# Fitting a nanobody to a four-helix bundle

The surface this nanobody covers belongs to a four-helix bundle protein from Eubacteriales. It takes in the target's N-terminal segment and helices from both ends of the chain, mixing hydrophobic side chains with lysines and glutamates.

The target sequence: MSVKSYKELLVWQKAMLLTEETYRLAKLLPREELYALSGQMRRAAVSIPSNIAEGQARSSTKEFVNFLSIARGSTAELETQLTICVRLKYLQQSQTGPALSLCSEVGKMLNALIGKLSAAH

The starting nanobody: QVQLQESGGGLVQAGGSLRLSCAASEHIFNSPIMGWFRQAPGKEREFVAAIDWGYDFIYYADSVKGRFTISRDNAKRTQYLQMSSLKPEDTAVYYCAASEDDYGSISKDDFDYWGQGTQVTVSS

Computed backbone of the complex, before any changes:
């Protein structure tokens, strides 16, 4: 793996798009959620590309894998929070479709990257 | 047989358009990532655009976003780069490339297959 910058990882690019989409959706939540669910969603979304970037910037593959694992966890957290928004009727299922698709794609890409890096030791 | 072959380069005036084609063998055309790089004289080969087929994701370098469009014709196993609003800074040899890695790298060092390149020259 010859990546010299986290910007060369498409998973980072997709995580940035997921963050943008999450911020758009968070604005649709009721105002009482601004510092609750909406705030948690925004924090989880930002955490994904942030941990990918920090992991790549670290000096060892083991650290990179650890940060990618954190990003994967934040992806699952965000997916759960989007699902909560649908169940609470804050958002329709059609509104969350693009963000949920990005969550699934980012999760698969993180798994592939973690697997590649772990096999290389 | 030729694994990747670019065509469609040439001389074009600033503001003009050009479409590059990349014919690929079936194995290479089905690679998880296909894309385009370019190299101007005296510079390193740089990323232009890519398609990640597994995730239906298209990504463009900032310098070409809004002007270039990547697409494909599955029946012909051909990838296209439609270039519009061309600038003298777009002058380079353009390379078609493919990567078998499924984790989505656009680093040139992670691409496994390369064409021989086609020259694009944009006159001012």
């Amino acid at each position: 793996m010859s990546v010299k910058s986290y910007k060369e990882l498409l998973v980072w690019q997709k995580a940035m798009l997921l963050t943008e989409e999450t911020y758009r959706l968070a604005k649709l939540l009721p105002r009482e959620e601004l510092y609750a669910l909406s705030g948690q969603m925004r924090r989880a979304a930002v955490s994904i590309p942030s941990n990918i970037a920090e992991g790549q910037a670290r000096s060892s593959t083991k650290e990179f894998v650890n940060f990618l694992s954190i990003a994967r966890g934040s992806t699952a957290e965000l997916e759960t929070q989007l699902t909560i928004c649908v169940r609470l009727k804050y958002l329709q299922q059609s509104q969350t479709g693009p963000a949920l698709s990005l969550c699934s794609e980012v999760g698969k890409m993180l798994n592939a990257l973690i697997g590649k890096l772990s096999a290389a030791h | 047989q030729v694994q990747l072959q670019e065509s469609g380069g040439g001389l074009v005036q600033a503001g003009g358009s050009l479409r590059l084609s990349c014919a690929a063998s079936e194995h290479i055309f089905n690679s998880p990532i296909m894309g385009w790089f370019r190299q101007a004289p005296g510079k390193e080969r740089e990323f232009v655009a890519a398609i990640d087929w597994g995730y239906d994701f298209i990504y463009y370098a900032d310098s070409v976003k809004g002007r270039f469009t990547i697409s494909r014709d599955n029946a012909k196993r051909t990838q296209y780069l439609q270039m519009s609003s061309l600038k003298p800074e777009d002058t380079a040899v353009y390379y078609c490339a493919a990567s078998e890695d499924d984790y989505g790298s656009i680093s040139k060092d992670d691409f496994d297959y390369w064409g021989q390149g086609t020259q694009v020259t944009v006159s001012s």

All structures and outcomes here come from computed predictions, with no measured affinities behind them. Numbering is sequential along each chain and follows no antibody scheme. Each design edits the best nanobody so far, called the baseline, and is compared with it. The first baseline is the starting nanobody, which cannot be placed on the target with confidence.

## The CDR2 and CDR3 loops

What do D52Y and Y55I in CDR2 do alongside H-for-S edit S107H in CDR3? They are predicted to improve binding, and this design becomes the baseline. A defined interface appears: Tyr52 rests against target Leu10 and Met109, Ile55 meets target Glu105 and Met109, and His107 lies along target Ser2, Val3 and Glu8. An aromatic ring plausibly suits leucine and methionine better than a carboxylate does, though no single edit can take the credit.

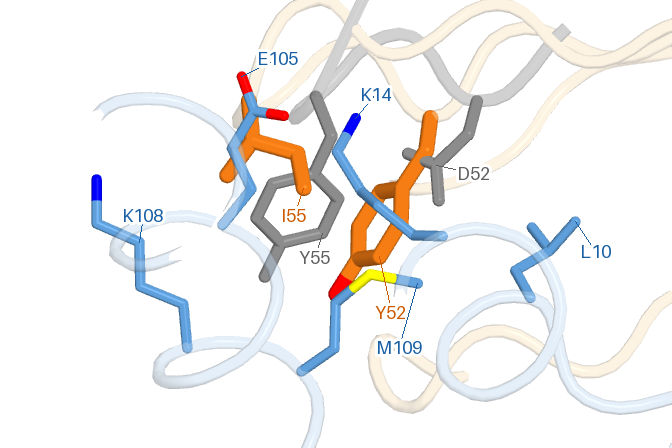
Y55I and D52Y, with old side chains in gray, new ones in orange, and target residues including Leu10, Glu105 and Met109 in blue. The close-ups each come from a single predicted structure, whose polar contacts are dashed; the text goes by what most predictions agree on, which may be fewer bonds.

How does G104F in CDR3 fare? It scores far below the baseline. Gly104 makes a backbone-to-backbone hydrogen bond with target Leu10, and with phenylalanine there the complex becomes uncertain. Such a close approach may leave no room for a ring.

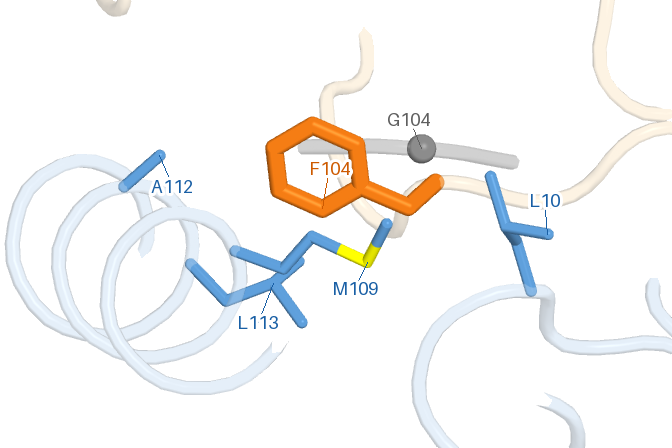
G104F beside target Leu10, Met109, Ala112 and Leu113.

What about D110A, further along CDR3? The edit is predicted to be strongly deleterious. Asp110 sits against target Met1 and Ser2, hydrogen-bonding to the serine's backbone and side chain. Alanine's methyl group cannot make those bonds, and no reliable placement remains.

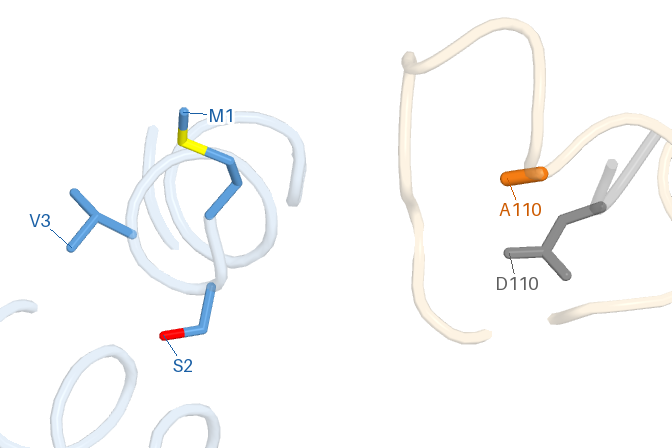
D110A with target Met1, Ser2 and Val3.

Does W53V in CDR2 make a difference? It scores far above the baseline and is carried forward. Neither tryptophan nor valine keeps a consistent contact with the target, so the contacts do not explain the gain.

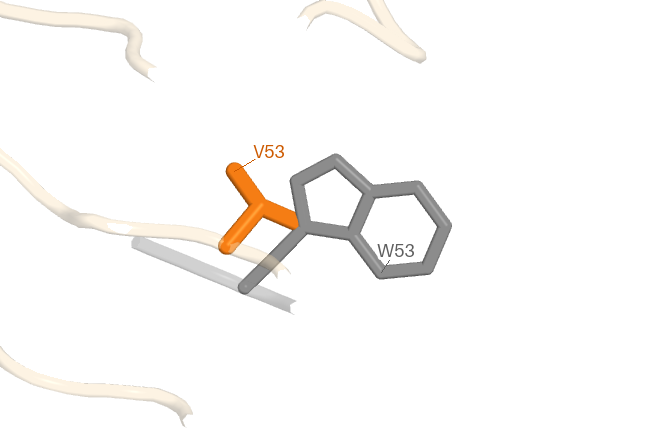
W53V, with no target residue near enough to draw.

## CDR1 and the neighbouring loops

What happens with I33V in CDR1, D56S in CDR2 and K108P in CDR3? Together they are predicted to impair binding greatly. Ile33 grazes target Leu10 whereas Val33 does not, and positions 56 and 108 have no lasting contact before or after. Elsewhere, the binder's Asp109 settles against target Ser2, while Ile55 loses target Lys14.

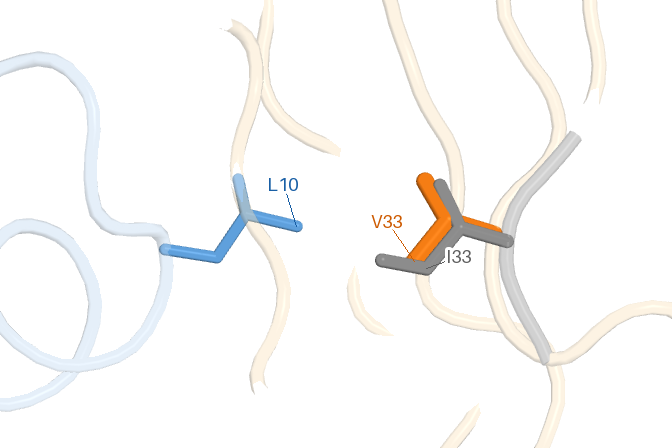
I33V near target Leu10.

And I33V alone? It scores below the baseline, though less severely. The shorter side chain again gives up the light touch on target Leu10, which may account for the drop.

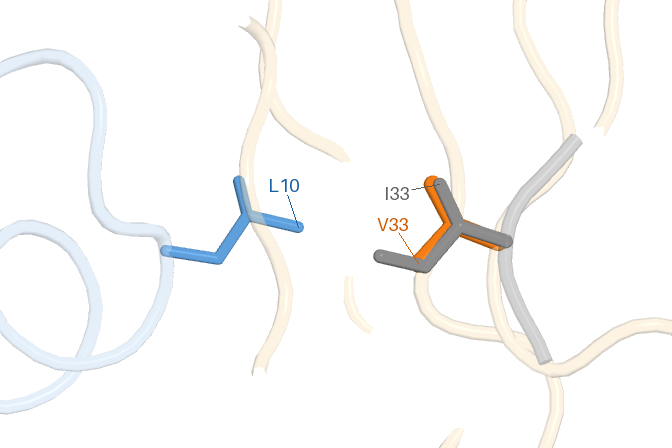
The single edit I33V and target Leu10.

## CDR3 and the target's two ends

How does CDR3 respond to D101Q, H107F and D109Y? The combination is predicted to be highly deleterious. In the baseline, Asp101 forms a salt bridge with target Lys116, His107 hydrogen-bonds to the backbone of target Ser2, and Asp109 brushes that serine. Glutamine lacks the charge and phenylalanine the polar ring atoms, and either loss could contribute to this design's uncertain placement.

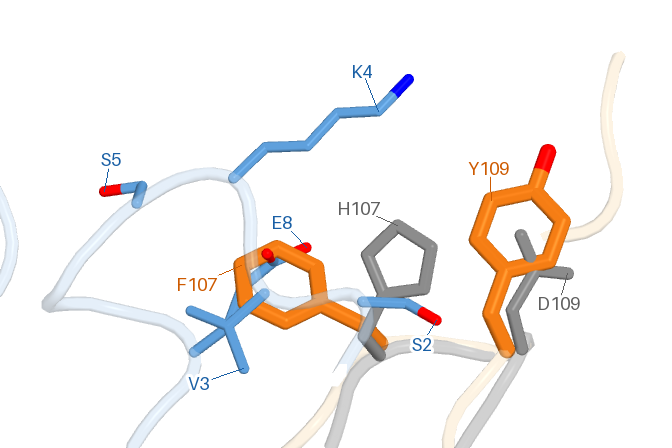
H107F and D109Y overlaid on the baseline's pose, near target Ser2, Val3 and Glu8.

What does D102M do in the same loop? It scores far below the baseline. Asp102 only skims target Ala112, yet methionine leaves no dependable complex. That faint contact does little to explain the result.

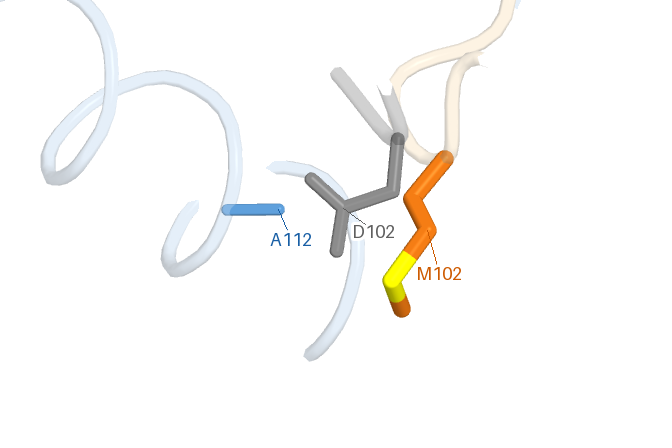
D102M next to target Ala112.

What about D102E? It too is predicted to impair binding sharply, with no clear binding mode. Since glutamate keeps the charge, aspartate's short side chain may matter, perhaps for the shape of the loop.

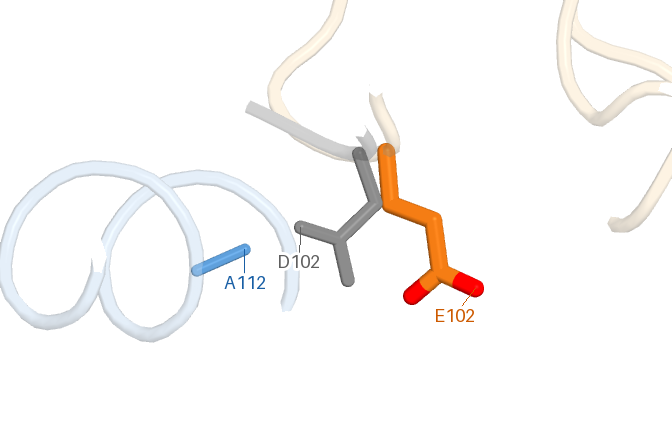
D102E next to target Ala112.

## Around target Leu10 and the N-terminus

What comes of Y52Q and I55L in CDR2 with I106L in CDR3? This design scores far below the baseline and cannot be positioned reliably. Beforehand, Tyr52 and Ile55 share target Met109, while Ile106 lies against target Glu8 and Leu10 and makes a backbone hydrogen bond with Glu8. Any of the three edits could disturb that fit.

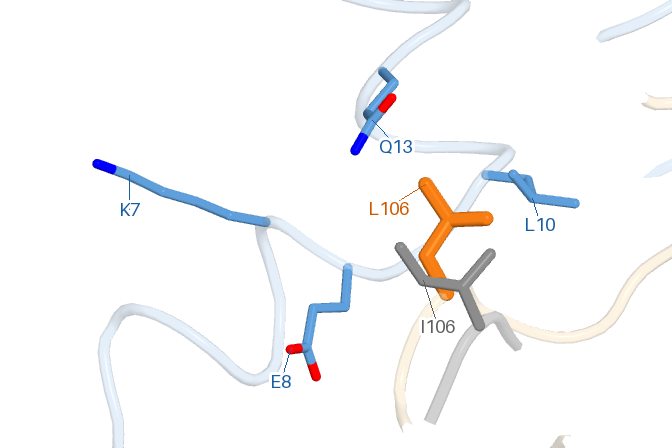
I106L among target Lys7, Glu8, Leu10 and Gln13.

How do M34V in CDR1 and S99T and D110N in CDR3 fare? They are predicted to be strongly deleterious, leaving the interface undefined. Of the original residues, only Asp110 steadily touches the target, at Met1 and Ser2. Removing its charge may weaken its hydrogen bonds, though the other edits could act through the nanobody's fold.

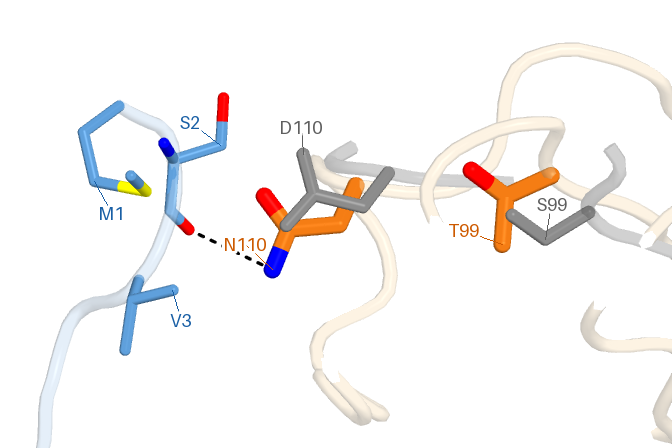
D110N and S99T with target Met1, Ser2 and Val3.

What if Y52L and Y59W in CDR2 accompany G104F? Predicted binding is greatly impaired. Both tyrosines touch target Leu10 in the baseline, and Tyr59 also hydrogen-bonds to target Gln13, but the new contacts cannot be trusted. G104F already causes a large drop alone, so this says little about the tyrosine edits.

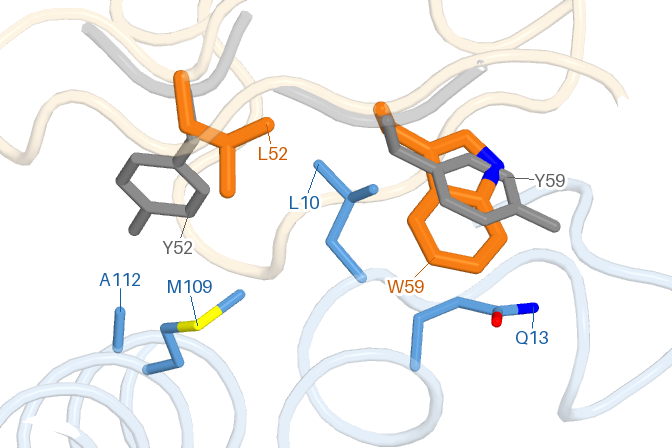
Y59W and Y52L overlaid on the baseline's pose, near target Leu10, Gln13 and Met109.

What does Y59G do by itself? It scores far below the baseline. Glycine removes both the ring that lies against target Leu10 and Gln13 and the hydrogen bond to Gln13, a likely reason that no convincing complex emerges.

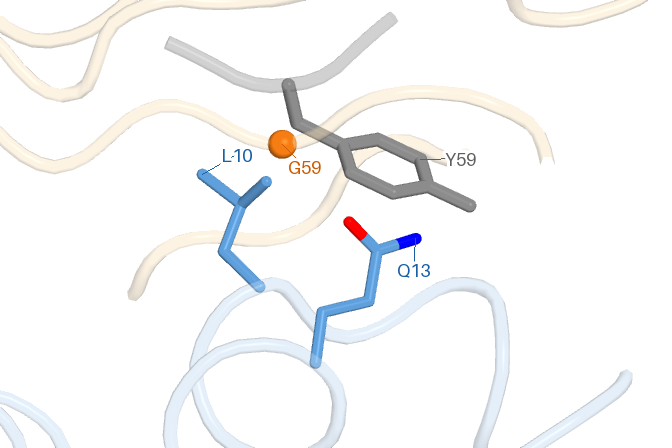
Y59G beside target Leu10 and Gln13.

How does I33V fare with I58T in CDR2 and S99D in CDR3? The trio is predicted to be beneficial and joins the baseline. Val33 now nestles against target Leu10, while positions 58 and 99 still have no steady target contact. In CDR3, Asp101 gains packing against target Lys116, and Tyr103 against target Leu117. Since I33V alone lowers the score, one or both companions probably help, perhaps by adjusting the loops.

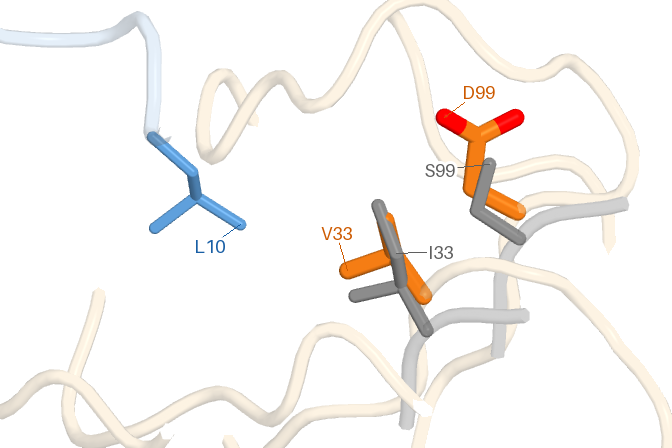
I33V and S99D with target Leu10.

What follows from G104R in CDR3? It is predicted to impair binding severely. As with phenylalanine, the placement becomes unreliable, suggesting that the backbone hydrogen bond to target Leu10 depends on glycine's small size or unusual backbone freedom.

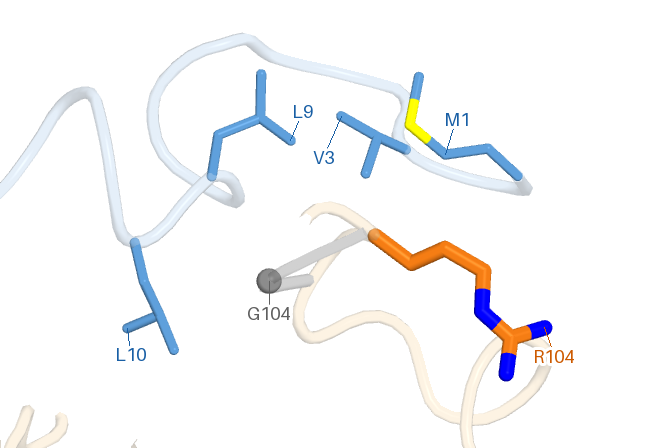
G104R overlaid on the baseline's pose, near target Met1, Val3, Leu9 and Leu10.

How about I106L on its own? This design scores far below the baseline and has no well-defined interface. Leucine is similarly hydrophobic, but isoleucine branches nearer the backbone. That shape may fit target Glu8 and Leu10 better and support the backbone bond to Glu8.

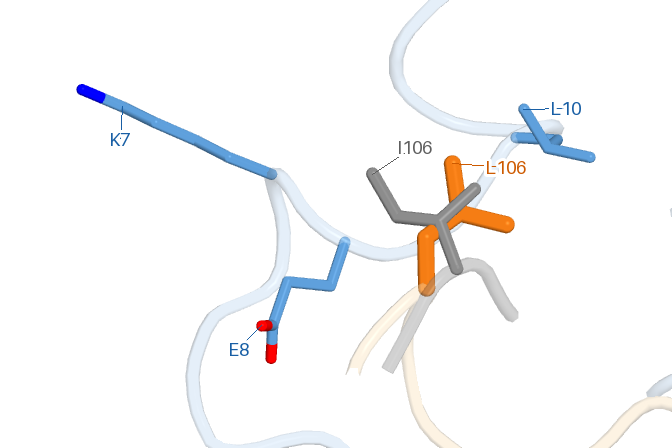
I106L overlaid on the baseline's pose, near target Lys7, Glu8 and Leu10.

What do Y52W and F57I in CDR2 do with D110L in CDR3? They are predicted to be highly deleterious, and the complex is again uncertain. In the baseline, Phe57 spans target Leu10, Gln13, Lys14 and Leu17, which isoleucine may not cover. Tryptophan could crowd target Leu10 and Met109, and leucine cannot replace Asp110's hydrogen bonds to target Ser2. These effects cannot be separated here.

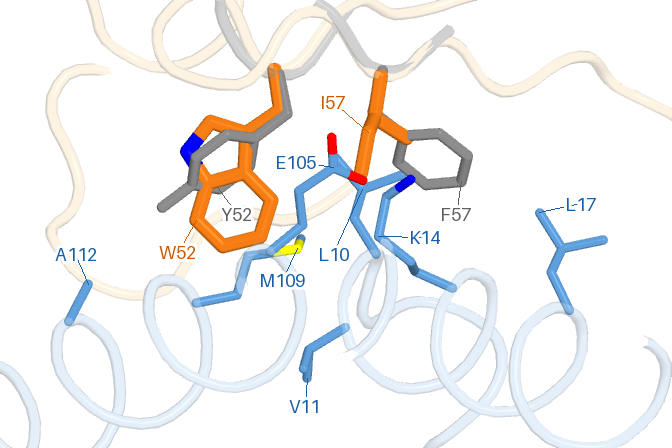
F57I and Y52W overlaid on the baseline's pose, near target Leu10, Lys14, Leu17 and Met109.

## The whole interface

The best design carries I33V, D52Y, W53V, Y55I, I58T, S99D and S107H. It scores far above the start and has a confidently predicted interface.

Its sequence: QVQLQESGGGLVQAGGSLRLSCAASEHIFNSPVMGWFRQAPGKEREFVAAIYVGIDFTYYADSVKGRFTISRDNAKRTQYLQMSSLKPEDTAVYYCAADEDDYGSIHKDDFDYWGQGTQVTVSS

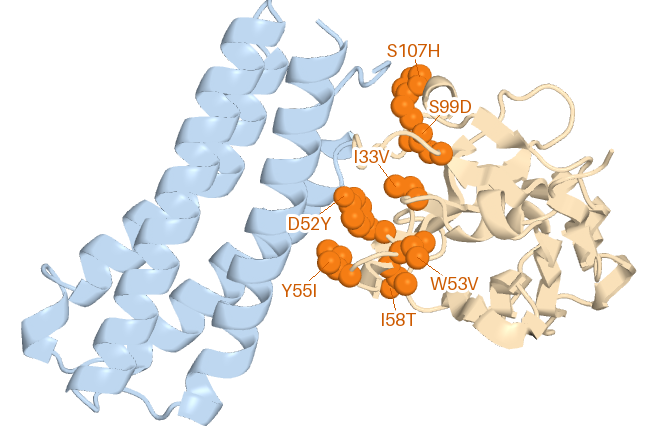
The final complex, with the target in pale blue, the binder in pale orange and side chains that differ from the start as orange spheres.

The predictions favor a binder that surrounds target Leu10 and Met109 with aromatic and branched hydrophobic side chains, here Val33, Tyr52, Ile55, Phe57, Tyr59 and Ile106. Tyr59 adds a hydrogen bond to target Gln13, while Gly104 and Ile106 bond backbone to backbone with target Leu10 and Glu8. Around this core, the modelled interface uses His107 and a hydrogen-bonding Asp110 at the target's N-terminus, an acidic Asp101 opposite target Lys116, and Tyr103's ring between target Met1 and the C-terminal helix.

They also favor valine over tryptophan at binder position 53 and aspartate at 102, despite little direct contact. They disfavor bulk at 104, stripping the side chain at 59 or 110, and even the conservative-looking CDR3 edits D102E and I106L.